# Nanobody design against an amino acid-binding ACT protein

Target sequence (amino acid-binding ACT from Planctomycetota, possibly a single domain of the protein): MGFKLERVHIWSGEIADKVGGMASKLAALAQAGANLQYISTRRQADRPGTGILYVAPVTGPAQVRAARQAGLAETHETVVLRVEGDNEAGLGFRLTQQWATAGISLQSLTMAVLGNKFVGFAAFDTVTDANRAAQILADLGAS

Starting binder (a 113-residue nanobody): QVQLVESGGGLVQPGRSLRLSCAASGYTISKDWMAWYRQAPGKQRELVASIDEIGITDYADSVKGRFTISRDNGKNTVYLQMNSLKPEDTAVYYCNVIVKGYWGQGTQVTVSS

In silico complex, binder last:
């Protein structure tokens, strides 16, 4: 079984804990023609009343301008791989176990299934960890 | 058949510069996340620098400010400019297509007085 992998360039920015804070940023991207395939938020425990918005993809000059004007920036602190392939039982366990055995720390993993396919987003601390994780997936797909 | 061929390695004195090249054949790298790795004898292979398809670069702390990765998609080639070389930069340097897992054969860089 083979996996299709690609690096995802995440854009992020702080959002205020008030009505419409996230929506205004998303509206700006939509007006610029963005078709976001990844949207995530998390609260900042050390800054109550705020959170971080994560989005992808942001493509082309118009969307990049809209993202920057909305207070978003491309993040360099997290390396994200989009993983897709055929869905099979135990897949999430196999991936995380192999990565853990290799000593790779996974910041987060989100996976969803559509039909017989899955798509997942795995976040790593470094390019080195992401590259090692990708090699492990390539080896699994070869077997 | 996919081949990555590194060149430009050699023996140089500390403080000097080298430019490594990685030419790809049988595969077009213009859409790929490319990297340079290095491996010193008895050590694990480590990431030196990477460049993605839109030109965003990343560097190991030990080479920041001294090394520069670049690409020329018209020549299907990735470069590593290595300035201010130190003895600890001595290693075999490998070109890699990160997600696809293609590797070159490596080119030796030796920095010694």
């Amino acid at each position: 079984m083979g996996f299709k992998l690609e690096r995802v360039h995440i854009w992020s920015g702080e959002i205020a804990d008030k009505v419409g804070g996230m929506a205004s940023k998303l509206a700006a991207l939509a007006q610029a023609g963005a078709n976001l395939q990844y949207i995530s938020t998390r609260r900042q425990a050390d800054r109550p009343g705020t959170g971080i918005l994560y989005v992808a993809p942001v493509t082309g000059p118009a969307q990049v301008r809209a993202a920057r004007q909305a207070g978003l920036a491309e993040t360099h602190e997290t390396v994200v791989l989009r993983v897709e392939g055929d869905n099979e039982a135990g897949l999430g366990f196999r991936l995380t176990q192999q990565w853990a055995t290799a000593g790779i720390s996974l910041q987060s993993l989100t996976m969803a299934v559509l039909g017989n396919k899955f798509v997942g987003f795995a976040a790593f601390d470094t390019v080195t960890d992401a590259n090692r994780a990708a090699q492990i997936l390539a080896d699994l797909g070869a077997s | 058949q996919v081949q990555l061929v590194e060149s430009g390695g050699g023996l140089v004195q500390p403080g000097r510069s080298l430019r490594l090249s990685c030419a790809a054949s049988g595969y077009t790298i213009s859409k790929d996340w490319m990297a340079w790795y290095r491996q010193a004898p008895g050590k694990q292979r480590e990431l030196v620098a990477s460049i993605d398809e839109i030109g965003i670069t990343d560097y190991a702390d030990s080479v920041k400010g001294r090394f520069t990765i670049s690409r020329d998609n018209g020549k299907n080639t990735v470069y590593l400019q290595m300035n201010s070389l130190k003895p600890e930069d001595t290693a075999v340097y490998y070109c890699n297509v990160i997600v696809k897992g293609y590797w070159g054969q490596g080119t030796q860089v030796t920095v010694s007085s």

The site combined target strand residues L5 and R7, the loop residue H9, and a helical stretch around V127 and N131. At the start, binder W33 in CDR1 lay against target R7, V127 and A130. In CDR2, D52 and I54 rested on target H9, and D58 on V127. In CDR3, I98 met target N131 and V99 met L5, while the framework residue Y37 hydrogen-bonded to N131.

All structures and changes in binding described here were computed, and none was measured at the bench. Numbering runs sequentially along each chain and follows no antibody scheme. Substitutions are always in the binder, and each variant was built on and compared with the current lead, the best design up to that point.

## 1. I56G

I56G in CDR2 outperformed the starting design in silico. The isoleucine had only grazed target H9 and H76, and the glycine made no lasting contact. There was little packing to lose, and glycine may have let the loop settle more comfortably, although the contacts did not explain the gain. This variant became the current lead.

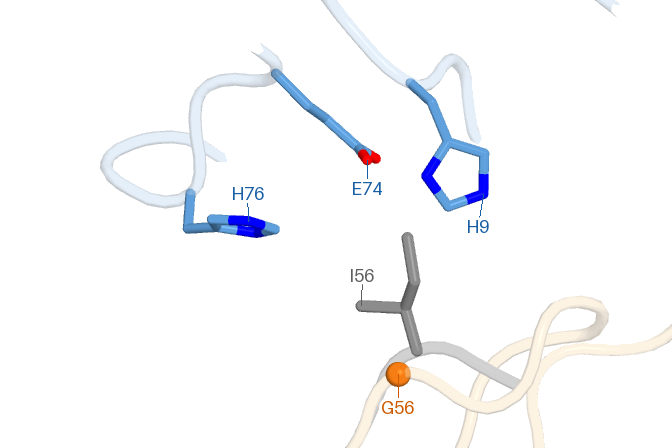
I56G near target H9, E74 and H76, with the old side chain in gray, the new one in orange and target residues in blue. Dashes in these pictures mark polar contacts in a single prediction; the description keeps to bonds found in a majority of the models.

## 2. N96E

N96E in CDR3 was expected to reduce affinity sharply. The asparagine had hydrogen-bonded to target N131, whereas the glutamate variant could not be placed reliably on the target. Glutamate is longer, carries a charge and cannot donate a hydrogen bond, so it may have been a poor fit for this neutral polar spot. N96 was kept.

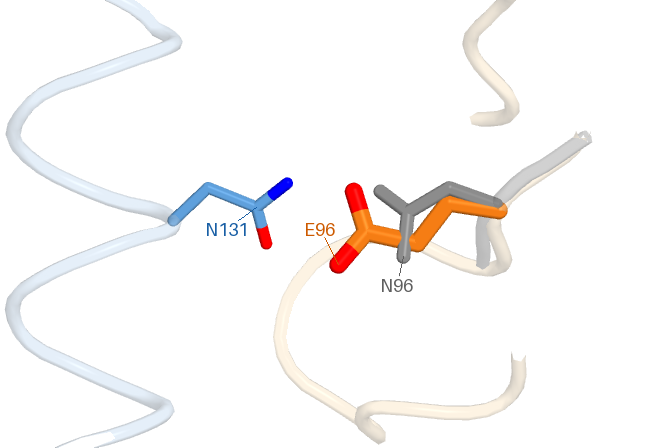
N96E beside target N131, with the variant laid onto the earlier design's pose.

## 3. S50P and D52E

S50P with D52E, both in CDR2, scored far below the current lead. S50 had only brushed target V127, while D52 had formed a salt bridge with target R7 and rested against H9. No dependable binding mode emerged for the variant. Proline could have distorted the backbone, or the longer acid could have misplaced its charge, but the two effects could not be separated. Neither was retained.

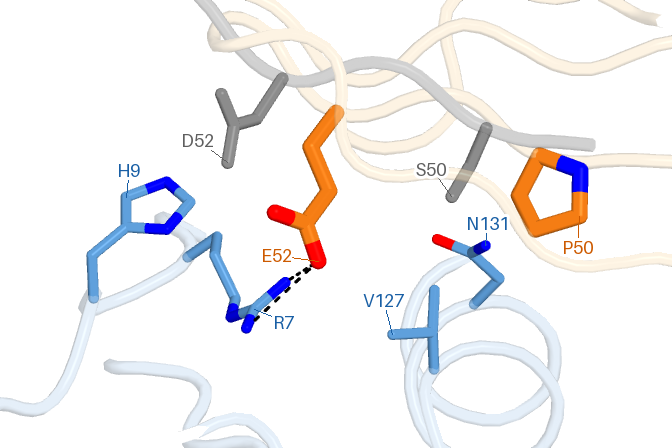
S50P and D52E with target R7, H9, V127 and N131.

## 4. E53K

E53K in CDR2 was expected to give a weaker binder. The glutamate had lain against target H9 and hydrogen-bonded to it, while the lysine scarcely reached target E6. The whole binder shifted: W33 left target V127 for L81 and A134, framework L47 met N131, and D52 lost its salt bridge to R7. In this background, the new packing apparently did not make up for the lost polar contacts. The lead was unchanged.

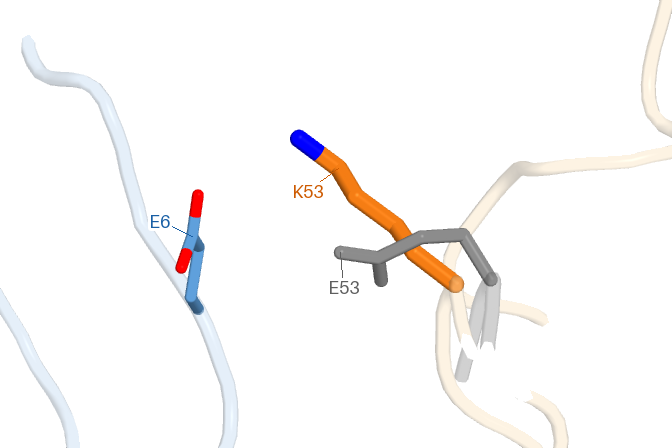
E53K near target E6, with the old binder laid onto the new pose.

## 5. E53S and V99T

The combination of E53S in CDR2 and V99T in CDR3 underperformed in silico. Serine preserved the hydrogen bond to target H9 but not the packing against it. V99 had contacted target L5, L81 and A134, with a backbone hydrogen bond to N131, and threonine held on to L5 alone. Binder W33 also moved from target V127 to A130. Thinner contact at either substituted position could have been responsible, and both substitutions were dropped.

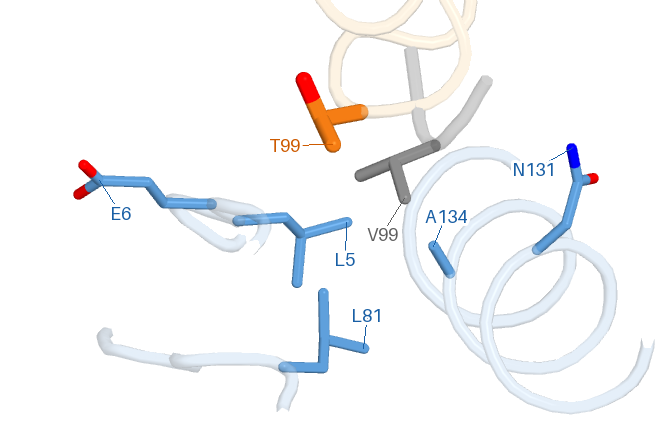
V99T with target L5, E6, L81, N131 and A134.

## 6. G101N

G101N in CDR3 was expected to enhance affinity. Glycine had made only glancing contact with target Q135, whereas asparagine lay against Q135 and D139 and hydrogen-bonded to D139. An amide can donate a hydrogen bond to a carboxylate, and this extra hold on the helix probably helped.

Elsewhere, binder Y37 gained a hydrogen bond to target Q135, D52 packed against R7, and W33 traded V127 for A130. Binder E53 lost its hydrogen bond to target H9. The variant took over as the current lead.

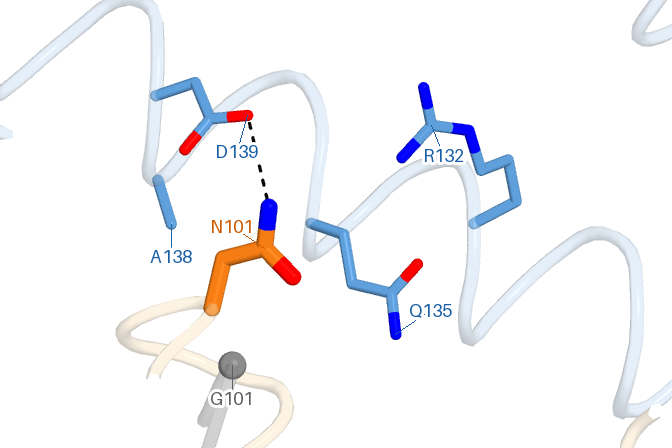
G101N with target R132, Q135, A138 and D139.

## 7. D58Y

D58Y in CDR2 fell far below the current lead in silico. The aspartate had paired with target R7 in a salt bridge and sat against V127, and with tyrosine the complex could not be modelled with confidence. Exchanging a small acid for a neutral ring removed the charge pairing and added bulk, which this particular design seemed unable to accommodate. D58 stayed.

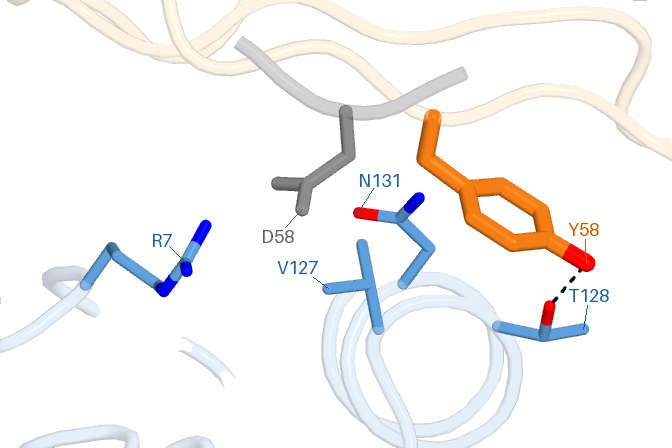
D58Y with target R7, V127, T128 and N131.

## 8. E53K and G56I

Together, E53K and G56I in CDR2 scored above the current lead. E53 by now only skimmed target R7, and the lysine likewise only skimmed L5. The restored isoleucine packed against target H9, where glycine had offered no stable contact. Binder W33 gained target E6 and left A130, D52 lost its salt bridge to R7, and I54 drew away from H9.

The result suggested that background mattered, since E53K alone and isoleucine at 56 had each been disfavored earlier. With N101 present, E53 had no hydrogen bond to target H9 left to lose, and I56 may have been better placed to cover the histidine ring. Neither substitution could be credited alone, and both passed into the new lead.

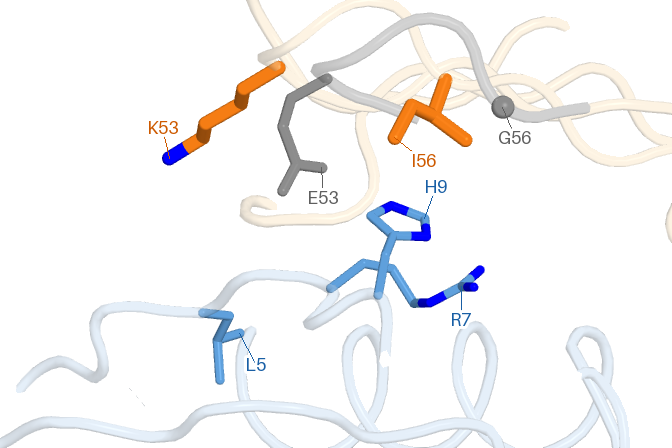
E53K and G56I with target L5, R7 and H9.

## 9. D58N

D58N was expected to be a much weaker binder than the current lead. Asparagine still sat against target V127, but the salt bridge to R7 became a hydrogen bond. Binder W33 also lost contact with target E6, and L47 with V127. Because the two side chains are nearly the same size, the lost charge and the loosened packing nearby were plausible causes. The substitution was discarded.

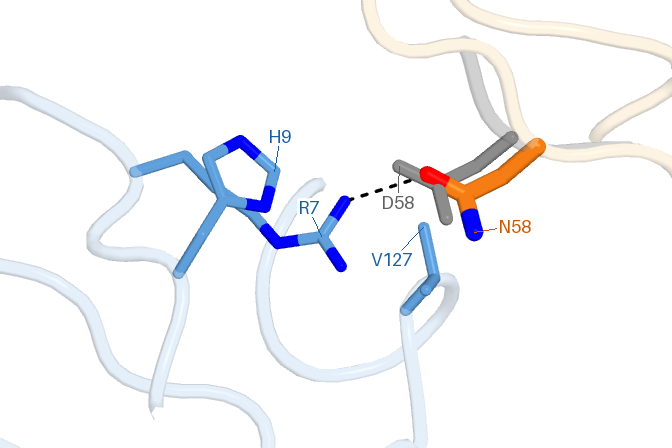
D58N with target R7, H9 and V127.

## 10. D58T

D58T also underperformed in silico, though less severely. Threonine maintained contact with target V127 but had no interaction with R7, and binder I54 returned to target H9. The result again suggested that the charge pair was useful. It cannot have been the whole explanation, because asparagine had kept a bond to R7 and fared worse. The lead retained D58.

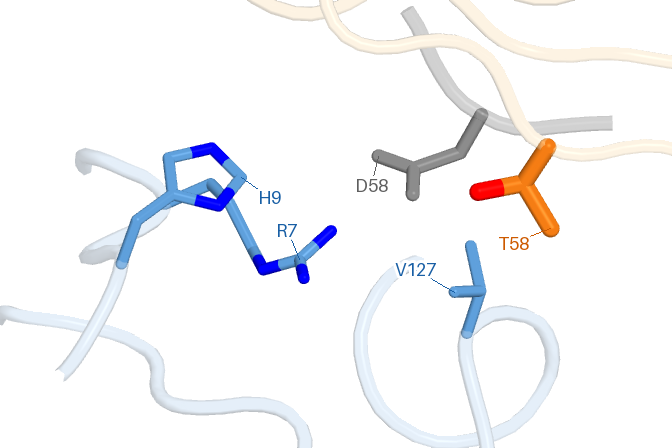
D58T with target R7, H9 and V127.

## 11. I54R

I54R in CDR2 left predicted affinity about unchanged. Isoleucine had been only marginally in touch with target H9, and arginine made similarly faint contact with target E6, P57 and T59. It formed no salt bridge with E6. Position 54 appeared to lie at the rim of the interface, where neither side chain contributed much, and I54 remained.

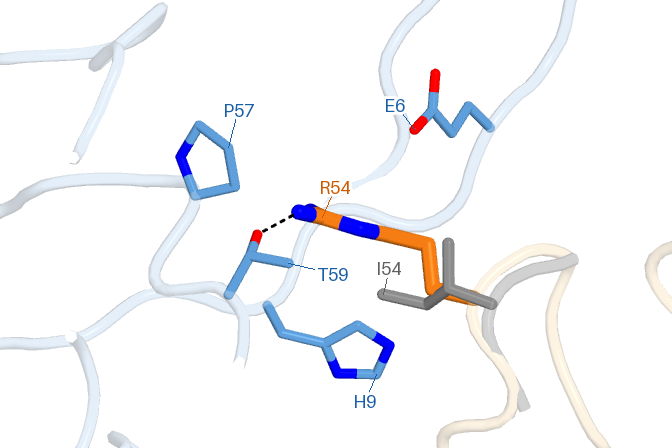
I54R with target E6, H9, P57 and T59.

## 12. N96S

N96S scored below the current lead. In this lead N96 hydrogen-bonded to target Q135, and serine did the same, but binder Y37 lost its own bond to Q135. Asparagine may have held the glutamine where both binder residues could reach it. Taken with N96E, this suggested a preference for a neutral amide of this length, and N96 was kept.

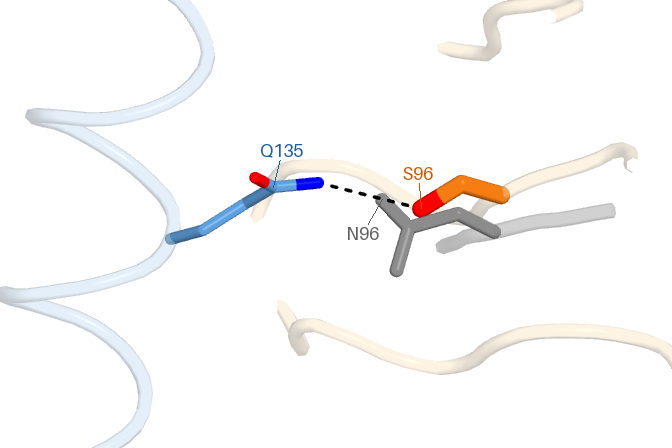
N96S beside target Q135.

## 13. W33L

W33L in CDR1 was expected to reduce affinity greatly. Tryptophan had spanned target E6, R7 and L81 on the strands and N131 and A134 on the helix, and the leucine variant yielded no trustworthy pose. Leucine is also hydrophobic, but it probably lacked the broad, flat surface needed to bridge these elements. The tryptophan stayed.

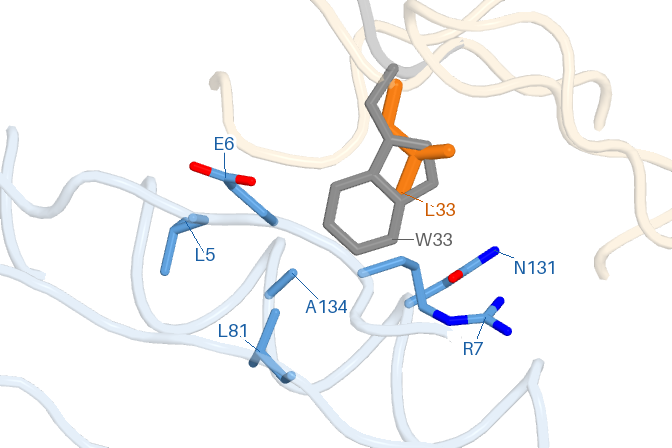
W33L with target L5, E6, R7, L81, N131 and A134, the variant laid onto the earlier design's pose.

## 14. D58Y and I98V

D58Y in CDR2 with I98V in CDR3 scored about level with the current lead. Tyrosine lay against target V127 without the salt bridge to R7. I98 had packed against target N131 and Q135, whereas the shorter valine only grazed N131, A134, Q135 and A138. Binder L47 gained contact with target N131.

D58Y alone had done very poorly in an earlier lead, so the salt bridge was evidently not essential in every setting. Either I98V or the intervening substitutions at 53 and 56 may have made room for the ring, but the contacts did not settle this. The pair was not adopted.

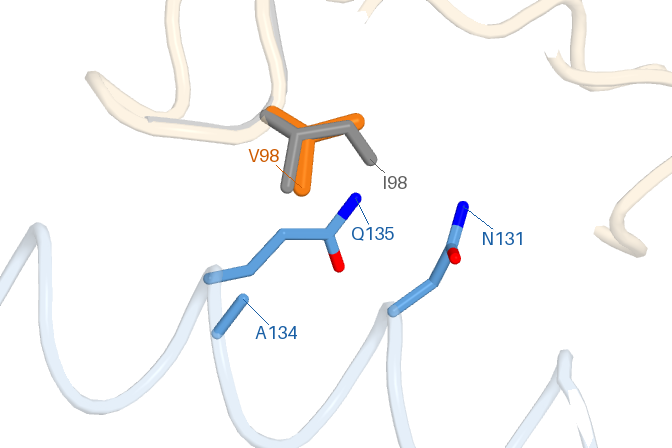
I98V with target N131, A134 and Q135.

## 15. I98V and V99T

I98V with V99T, both in CDR3, made no appreciable difference in silico. Valine at 98 kept target N131 and gave up Q135, while threonine at 99 packed against target L5 as valine had. Binder K53 gained a salt bridge to target E6, which may have offset the lost packing. Unlike in variant 5, V99 had only L5 as a close partner, perhaps making the similarly shaped threonine easier to tolerate. The current lead stood.

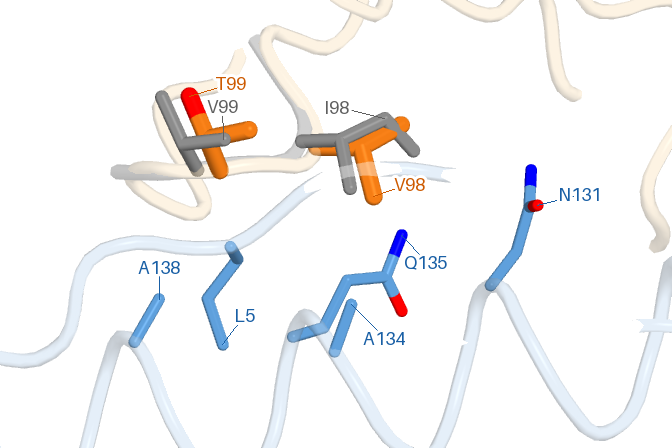
I98V and V99T with target L5, N131, A134, Q135 and A138.

## The best design

The best design was variant 8, with this sequence: QVQLVESGGGLVQPGRSLRLSCAASGYTISKDWMAWYRQAPGKQRELVASIDKIGITDYADSVKGRFTISRDNGKNTVYLQMNSLKPEDTAVYYCNVIVKNYWGQGTQVTVSS

It differed from the start only by E53K and G101N, since position 56 had returned to isoleucine. It far outperformed the starting design in silico, and its interface was predicted with confidence.

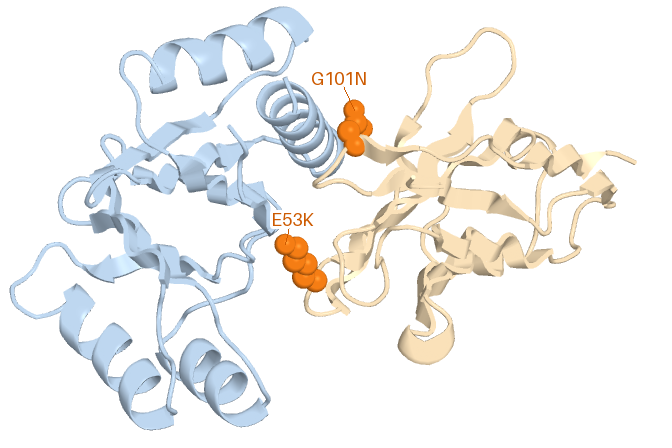
The final complex, with the target in pale blue, the binder in pale orange and the side chains that differ from the start as orange spheres.

## What the target wanted from a binder

The predictions favored a large aromatic residue at binder position 33, bridging the target's strands and helix. Along the helix they favored neutral hydrogen-bonding side chains, with binder Y37 and N96 engaging target Q135 and N101 reaching D139. Aspartate was the most dependable choice at binder position 58, pairing with target R7 while resting on V127.

Around this core, binder D52 and I56 covered target H9, L47 met V127, I98 met N131 and Q135, and V99 met L5. Position 54 accepted arginine, and 98 and 99 jointly accepted valine and threonine, all without predicted gain. Preferences at 53 and 56 depended on the rest of the design, with lysine and isoleucine favored together in the presence of N101.

The predictions argued against shrinking W33 to leucine, replacing N96 with glutamate or serine, and combining S50P with D52E. They also disfavored removing the charge at 58 as a lone substitution, although tyrosine was tolerated there alongside I98V in the final background.